# A nanobody against a PIN domain, residue by residue

Our target is a PIN domain-containing protein from Betaproteobacteria: MRIFLDANVLFSAAKSDGAVRQLLGLLAQSGCASCVDAYVVEEARRNLAAKFPASIPYLNELLTTVEVIPTRAQPAGQATYGLPEKDRPVMAAAIAGHCDILVTGDKAHFAPLYGKRIEGVEILSPAMLGLKVLTRRS

Our starting binder is a nanobody, numbered sequentially along its chain: QVQLQESGGGLVQAGGSLRLSCAASGSLKGLHARTWYRQAPGKQREWVATMISDLGINYASSVEGRFTLSRDNAKNTVYLQMNSLKPEDTAVYYCNLKGLNADYWGQGTQVTVSS

Here is the predicted structure of the unmutated complex.
């Protein structure tokens, strides 16, 4: 199962040893592949550099454990997905990368999409993904 | 080797409230789920609500707005506050603690809602 991580998920995992970091550990232990592109990495790096620069080494270490896929978004202006312009590249990258899931904590823009599937990609919050992975196997 | 003990069940009139407790004898390292399920006679077990560590809480649509999960980490206990109870909420309620390589169940507590 291939899971595209939004920038806010990368940011939260790198910032502190909390539940989002534990979620990424669970994904790895469950045989899931975590995926990112340069767009979400640069957004996470910018935000960490501004607010928690001491976490940058951890971000770099985290990135050695995830798949970095090319930024191959189709012209974002043709598909809005009901998203603001800044969020469309994230959805486009998950689709182009053939990800099964896009995980994002951005409730403001993605909440109407939670639980829905767009062009083969299911949109989940971190809590929804955690529930799915923990309850998927018996 | 975690043991789970439910409590707080009983008989209540429709519109009433109950608070269920699920005390755990230990904790799991890493991400874990604390879940309530319920099973009415002759029906399949139904998922009610789950708390995923500190990530958040998910509710079944049938209980959202009426039931609230909370926890007391010092007591290793989760609570299910059940308000505006209906006769269709009558069931045995089971708590579950699940991690990557762990799956523990309580014995259940009976909730009966009379009209």
């Amino acid at each position: 199962m291939r899971i595209f991580l939004d920038a806010n998920v990368l940011f939260s995992a790198a910032k502190s040893d909390g539940a989002v970091r534990q979620l990424l550990g669970l994904l790895a232990q469950s045989g899931c592949a975590s995926c990112v592109d340069a767009y979400v990495v640069e957004e996470a790096r910018r935000n960490l550099a501004a607010k928690f620069p001491a976490s940058i080494p951890y971000l770099n270490e985290l990135l050695t454990t995830v798949e970095v896929i090319p930024t191959r978004a189709q012209p974002a202006g043709q598909a809005t997905y009901g998203l603001p312009e800044k969020d469309r590249p994230v959805m486009a990258a998950a689709i182009a990368g053939h990800c099964d899931i896009l995980v994002t904590g951005d409730k403001a823009h993605f909440a109407p999409l939670y639980g829905k599937r767009i062009e083969g990609v299911e949109i989940l919050s971190p809590a929804m993904l955690g529930l799915k992975v923990l309850t998927r196997r018996s | 080797q975690v043991q789970l003990q439910e409590s707080g069940g009983g008989l209540v009139q429709a519109g009433g409230s109950l608070r269920l407790s699920c005390a755990a004898s230990g904790s799991l390292k890493g991400l874990h789920a604390r879940t309530w399920y319920r099973q009415a006679p002759g029906k399949q077990r139904e998922w009610v609500a789950t708390m995923i560590s500190d990530l958040g809480i998910n509710y079944a649509s049938s209980v959202e707005g009426r039931f609230t999960l909370s926890r007391d980490n010092a007591k290793n206990t989760v609570y299910l506050q059940m308000n505006s109870l209906k006769p269709e909420d009558t069931a045995v309620y089971y708590c579950n603690l699940k991690g990557l390589n762990a799956d523990y169940w309580g014995q259940g507590t009976q909730v009966t809602v009379s009209s």

The site is formed mainly by two helical stretches of the target, one around Ala19 to Leu26 and the other around Pro126 to Thr135. The nanobody meets them with all three CDR loops and framework residues, including Trp47. Every structure and binding effect here is a model's prediction, so none is an experimental finding. We compare each step with the current lead, initially the starting design.

## CDR3 and CDR2 at the site

We begin with Lys98→Ile in the binder's CDR3, where the lysine lies against the target's Leu134 and Thr135. Relative to the current lead, the mutation is predicted to strongly disfavor complex formation. Isoleucine only grazes Leu134, so in this setting the shorter side chain may lack the reach of lysine. We keep the starting design.

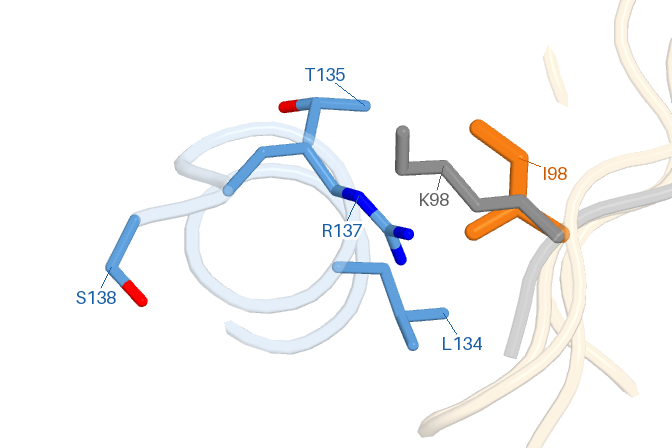
Lys98→Ile, with the old side chain in gray, the new one in orange and the target's Leu134, Thr135, Arg137 and Ser138 in blue. Only one of the repeated predictions is pictured each time, with dashes for its possible hydrogen bonds; only those that persist from model to model count as bonds in the text.

Next comes Ser53→Lys in CDR2, where the serine brushes the target's Gln22. The computed outcome is a loss of binding. The nanobody adopts a different pose, with the lysine just reaching the target's Val68. Perhaps a long, charged side chain fits poorly in the original arrangement.

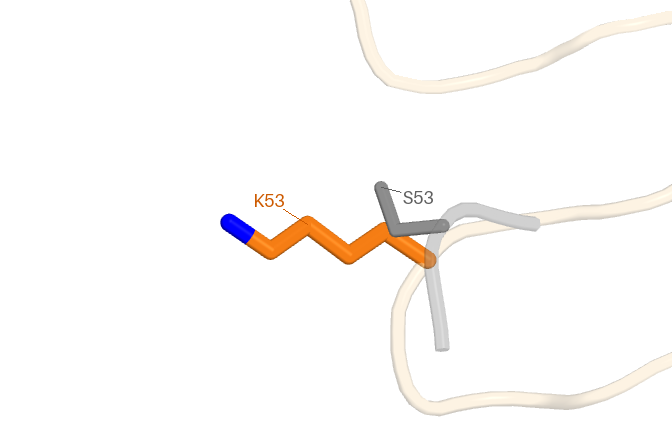
Ser53→Lys, with the old binder laid onto the new pose and no target residue close enough to draw.

Now take Gly56→Ala/Lys98→Tyr. The CDR2 glycine skims the target's Ala127, while Lys98 rests on Leu134 and Thr135. This mutant is expected to bind far less avidly than the current lead. The pose shifts: Tyr98 lies on the target's Gly25 and Leu26, and Ala56 finds no lasting contact. The bulky ring may be responsible, but we cannot separate the mutations.

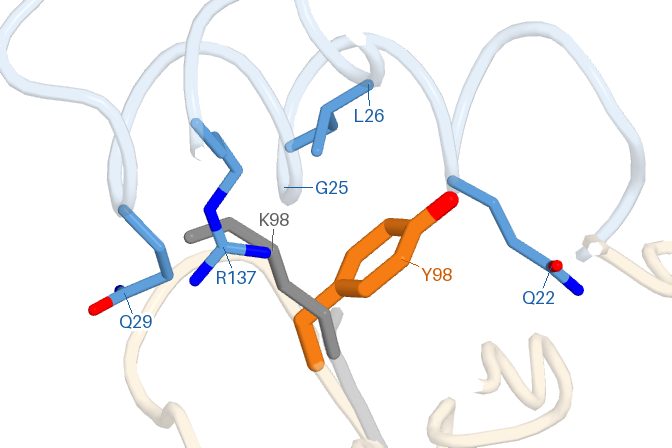
Lys98→Tyr near the target's Gln22, Gly25, Leu26 and Gln29, with the old binder laid onto the new pose.

## CDR2 and neighboring CDR1

Ile52→Val trims a CDR2 side chain that sits on the target's Gly130 and Leu131. With valine introduced, the predicted affinity rises. Valine keeps those contacts and adds Ala127. A target glycine leaves the helix backbone exposed, and a compact hydrophobic residue probably settles more closely against it. This variant becomes the current lead.

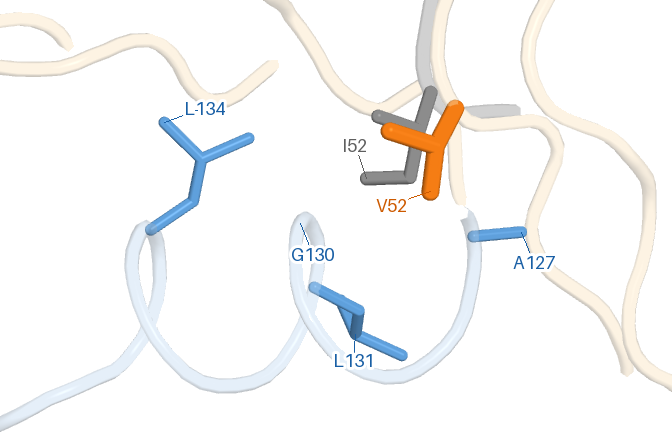
Ile52→Val beside the target's Ala127, Gly130, Leu131 and Leu134.

We then try Leu31→Met/Val52→Gly. Leu31, in CDR1, leans on the target's Leu23 and Leu26, and Val52 covers Ala127, Gly130 and Leu131. In the model, this variant performs far worse than the current lead, and no reliable pose emerges. Glycine removes a hydrophobic side chain and methionine adds flexibility, so either could contribute.

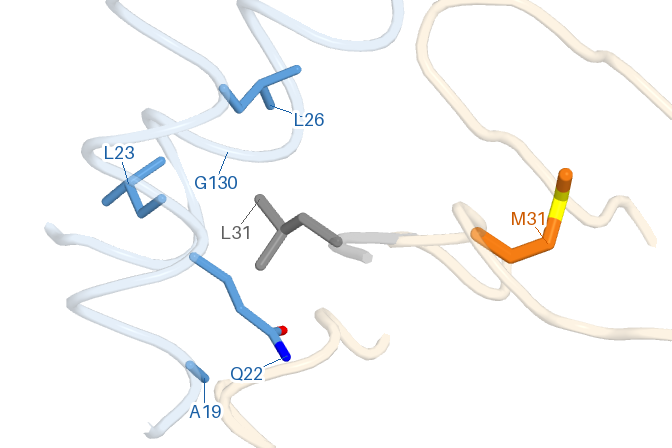
Leu31→Met laid onto the earlier pose, near the target's Ala19, Gln22, Leu23 and Leu26.

Leu55→Pro changes a CDR2 residue that bridges both target helices, touching Ala19, Val20 and Leu23 on one and Pro126 and Ala127 on the other. The mutation seems to diminish predicted affinity sharply. The model cannot place the binder with confidence. Proline has less reach and constrains the backbone, so it probably cannot fill the space that leucine occupies.

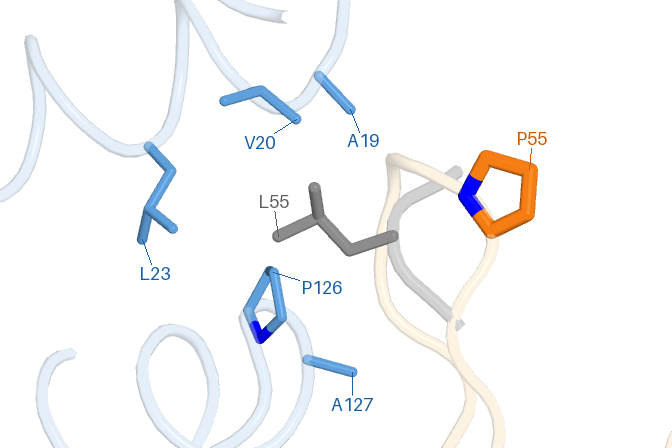
Leu55→Pro laid onto the earlier pose, among the target's Ala19, Val20, Leu23, Pro126 and Ala127.

Next door, Asp54→Leu replaces a residue in only glancing contact with the target's Ala19. Relative to the current lead, it is predicted to weigh heavily against complex formation. Leucine is equally peripheral, and the backbone of the binder's Leu31 even gains a hydrogen bond to the target's Gln22. The contacts do not explain this result; aspartate may help shape the CDR2 turn.

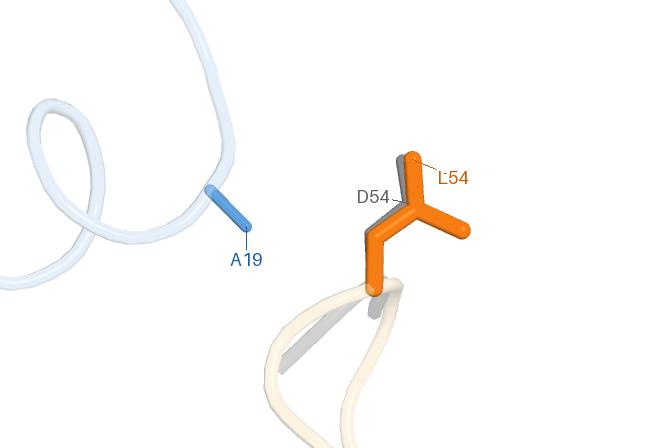
Asp54→Leu beside the target's Ala19.

With Gly30→Asp/Asp54→Trp, we alter a CDR1 glycine that brushes the target's Gln22 and the same aspartate near Ala19. The modelled outcome is a large loss of binding. Both new side chains remain on the fringe, and the hydrogen bond from Leu31 to Gln22 appears again. Losing the aspartate may matter here too, although the glycine change clouds the comparison.

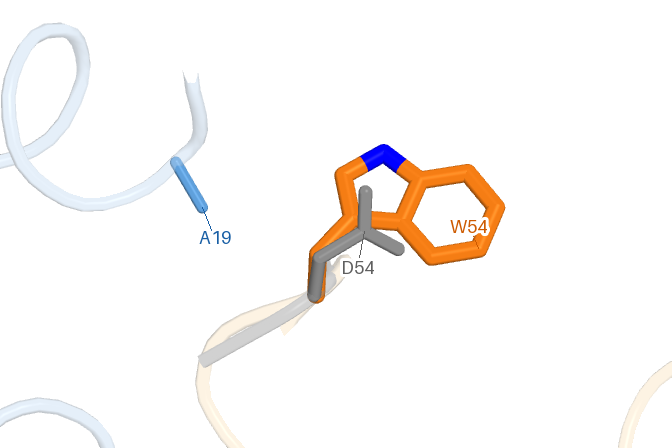
Asp54→Trp beside the target's Ala19.

Val52→Thr swaps a methyl group for a hydroxyl where the binder meets the target's Ala127, Gly130 and Leu131. This mutant is expected to bind much less avidly than the current lead, and it has no dependable pose. Because threonine and valine are so similar in shape, polarity is the likely problem: burying a hydroxyl without a partner is costly. Val52 stays.

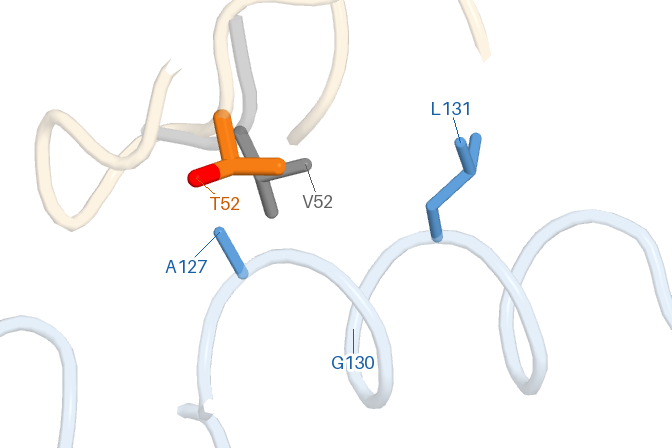
Val52→Thr laid onto the earlier pose, against the target's Ala127, Gly130 and Leu131.

## Facing Leu134 and Met128

Back in CDR3, we make Lys98→Ile/Ala102→Gly. The lysine contacts the target's Leu134 and Thr135, while the alanine has no persistent partner on the target. With the pair introduced, the computed affinity rises. Ile98 now sits firmly on Leu134, the binder's Leu31 joins it there, and Gly102 stays out of contact.

Recall that Lys98→Ile alone fared badly in the starting design. Glycine may let the loop seat the isoleucine, but Val52 is also new since then, so we cannot assign the credit. Both mutations enter the current lead.

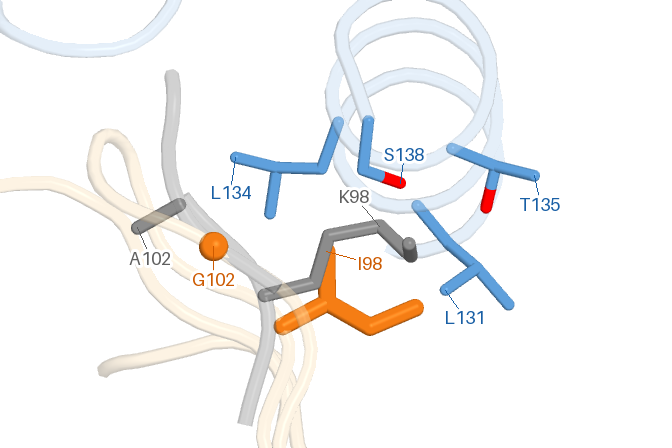
Lys98→Ile/Ala102→Gly, with the target's Leu131, Leu134, Thr135 and Ser138.

Ile98→Ala then shortens the side chain resting on the target's Leu134. Against the target, this variant is predicted to perform far worse than the current lead. Alanine scarcely reaches Leu134, which suggests that this position needs enough hydrocarbon to make firm contact. We retain Ile98.

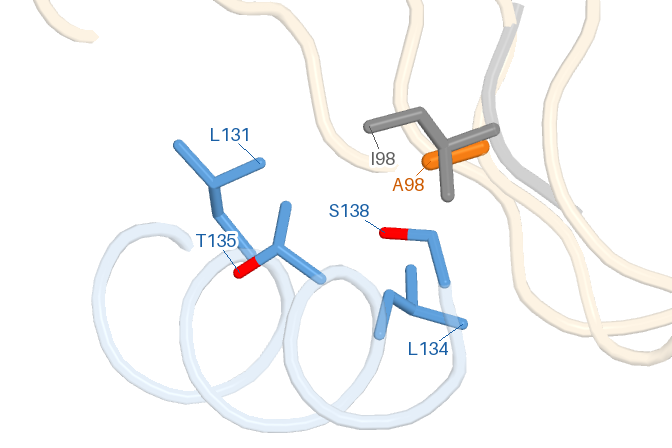
Ile98→Ala near the target's Leu131, Leu134, Thr135 and Ser138.

We turn to Asn58→Leu in CDR2. The asparagine started out against the target's Leu131, but in the current lead it only skims Ser125, Ala127 and Met128. The mutation seems to enhance predicted affinity. Leucine nestles against Ala127 and Met128, nonpolar residues that probably suit it better than they suit an amide. We carry Leu58 forward.

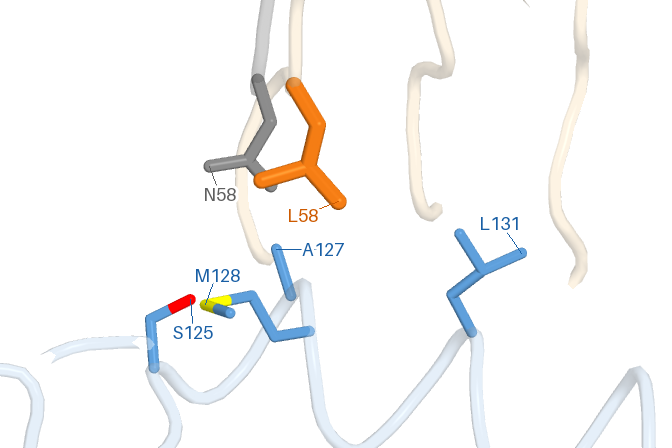
Asn58→Leu beside the target's Ser125, Ala127, Met128 and Leu131.

## The rim and center of the interface

Consider Gly30→Asn/Thr50→Leu. Gly30 lies lightly against the target's Gln22, and Thr50, in CDR2, rests on Leu131. Relative to the current lead, the pair is predicted to strongly disfavor complex formation. Leu50 still meets Leu131, but Asn30 has no stable contact, and the binder's Leu31 loses the target's Leu23. Extra bulk at 50 or an altered CDR1 backbone could each disturb the fit.

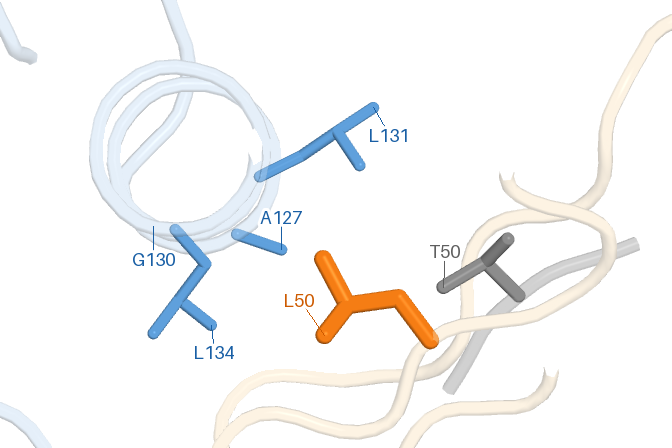
Thr50→Leu near the target's Ala127, Gly130, Leu131 and Leu134.

Gly56→Glu adds a charged side chain where the binder just brushes the target's Ala127. The predicted outcome is a loss of binding. Glutamate does press against Ala127, but Val52 loses the target's Gly130, and Leu55 loses Val20 and Leu23. A new contact at the rim appears to come at the expense of more central ones.

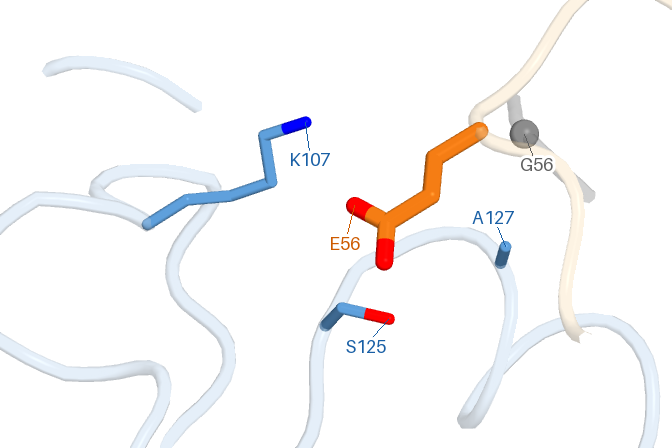
Gly56→Glu near the target's Lys107, Ser125 and Ala127.

In CDR1 we try Gly30→Ile/Leu31→Trp. The glycine grazes the target's Gln22, while the leucine touches Gln22, Leu23 and Leu134. The mutant is expected to bind far less avidly than the current lead. Yet tryptophan keeps those contacts, adds Leu26 and Gly130, and hydrogen-bonds to Gln22, while Ile30 remains marginal. The contacts offer no explanation, though either larger residue might strain the loop.

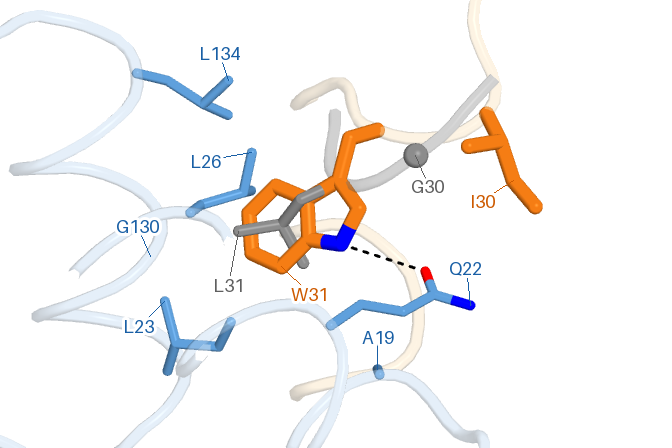
Gly30→Ile/Leu31→Trp, with the target's Gln22, Leu23, Leu26, Gly130 and Leu134.

Leu58→Lys puts a positive charge in place of the leucine on the target's Ala127 and Met128. With lysine introduced, the modelled affinity falls steeply. Only a faint contact with Met128 remains. Together with the asparagine we saw earlier, this suggests that the spot prefers a nonpolar partner.

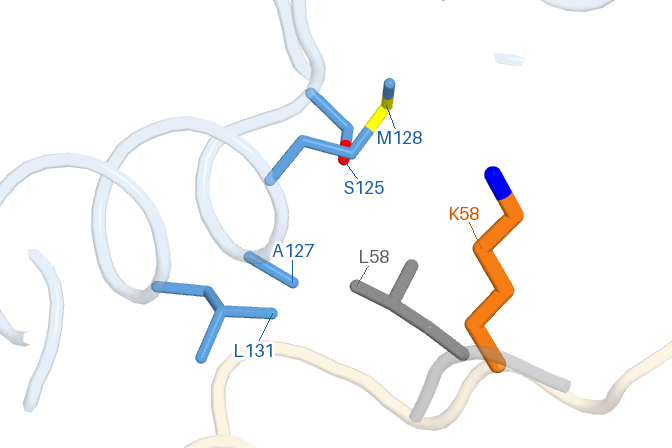
Leu58→Lys beside the target's Ser125, Ala127, Met128 and Leu131.

Leu55→Met/Leu100→Ile makes two conservative swaps. Leu55 spans the target's helices, while Leu100, in CDR3, lies on the target's Leu26 and hydrogen-bonds through its backbone to Arg137. The variant performs far worse than the current lead in the prediction, with no trustworthy pose. Both replacements are hydrophobic, so shape probably matters at one or both positions.

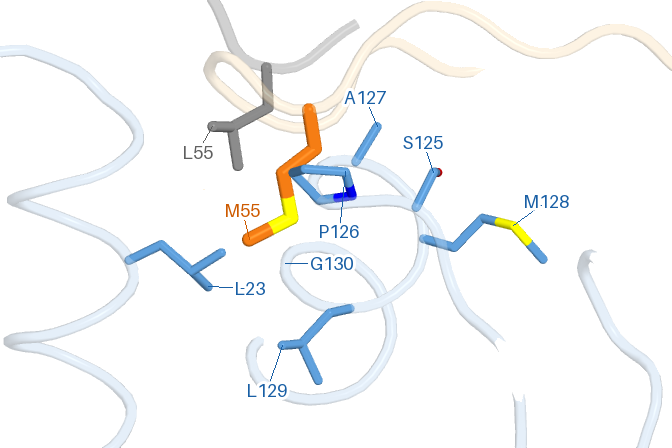
Leu55→Met laid onto the earlier pose, near the target's Leu23, Pro126, Ala127 and Gly130.

We revisit Asp54→Leu, now alongside Leu58, Ile98 and Gly102, with the aspartate still at the edge of the target's Ala19. The mutation seems to diminish predicted affinity, though less severely than before. Leucine again makes only slight contact, consistent with aspartate having a role within the binder's own loop. We keep Asp54.

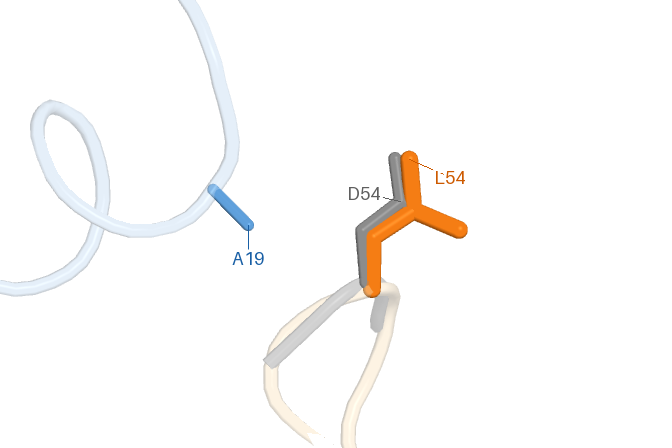
Asp54→Leu next to the target's Ala19.

## The interface as a whole

The best design carries Ile52→Val/Asn58→Leu/Lys98→Ile/Ala102→Gly. It is predicted to bind far better than the starting nanobody, with a confidently modelled interface.

Its sequence is: QVQLQESGGGLVQAGGSLRLSCAASGSLKGLHARTWYRQAPGKQREWVATMVSDLGILYASSVEGRFTLSRDNAKNTVYLQMNSLKPEDTAVYYCNLIGLNGDYWGQGTQVTVSS

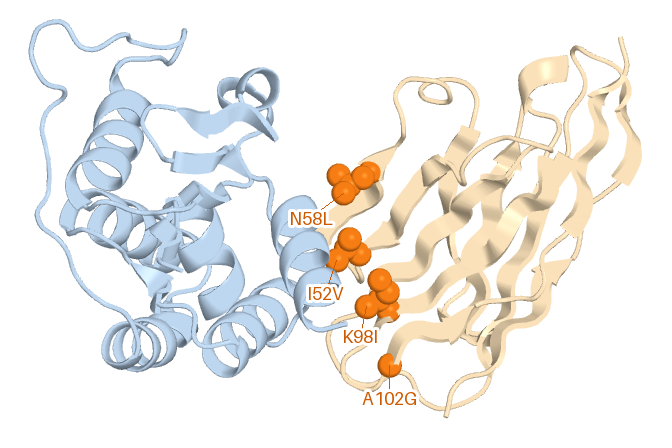
The final complex, with the target in pale blue, the binder in pale orange and the side chains that differ from the start as orange spheres.

So what does this target want? The predictions favor medium-sized aliphatic side chains fitted closely to its two helices. In CDR2, they favor leucine at 55 to bridge the helices, compact nonpolar valine at 52 over the target's Ala127, Gly130 and Leu131, and leucine at 58 against Ala127 and Met128. At 98, they favor isoleucine on the target's Leu134, but only in the design that also has Val52 and Gly102.

The binder's Leu31 links the target's Gln22 and Leu23 to Leu134, Thr50 rests on Leu131, and Leu100 covers Leu26 while its backbone bonds to Arg137. These three change only in paired mutations, so their individual requirements are less certain.

The predictions argue against polarity at 52, polarity or charge at 58, proline at 55 and alanine at 98. At the rim, they favor leaving the binder's Gly30, Ser53, Asp54 and Gly56 alone: every variant with a larger residue at one of these positions is predicted to bind less well, even when it gains a contact.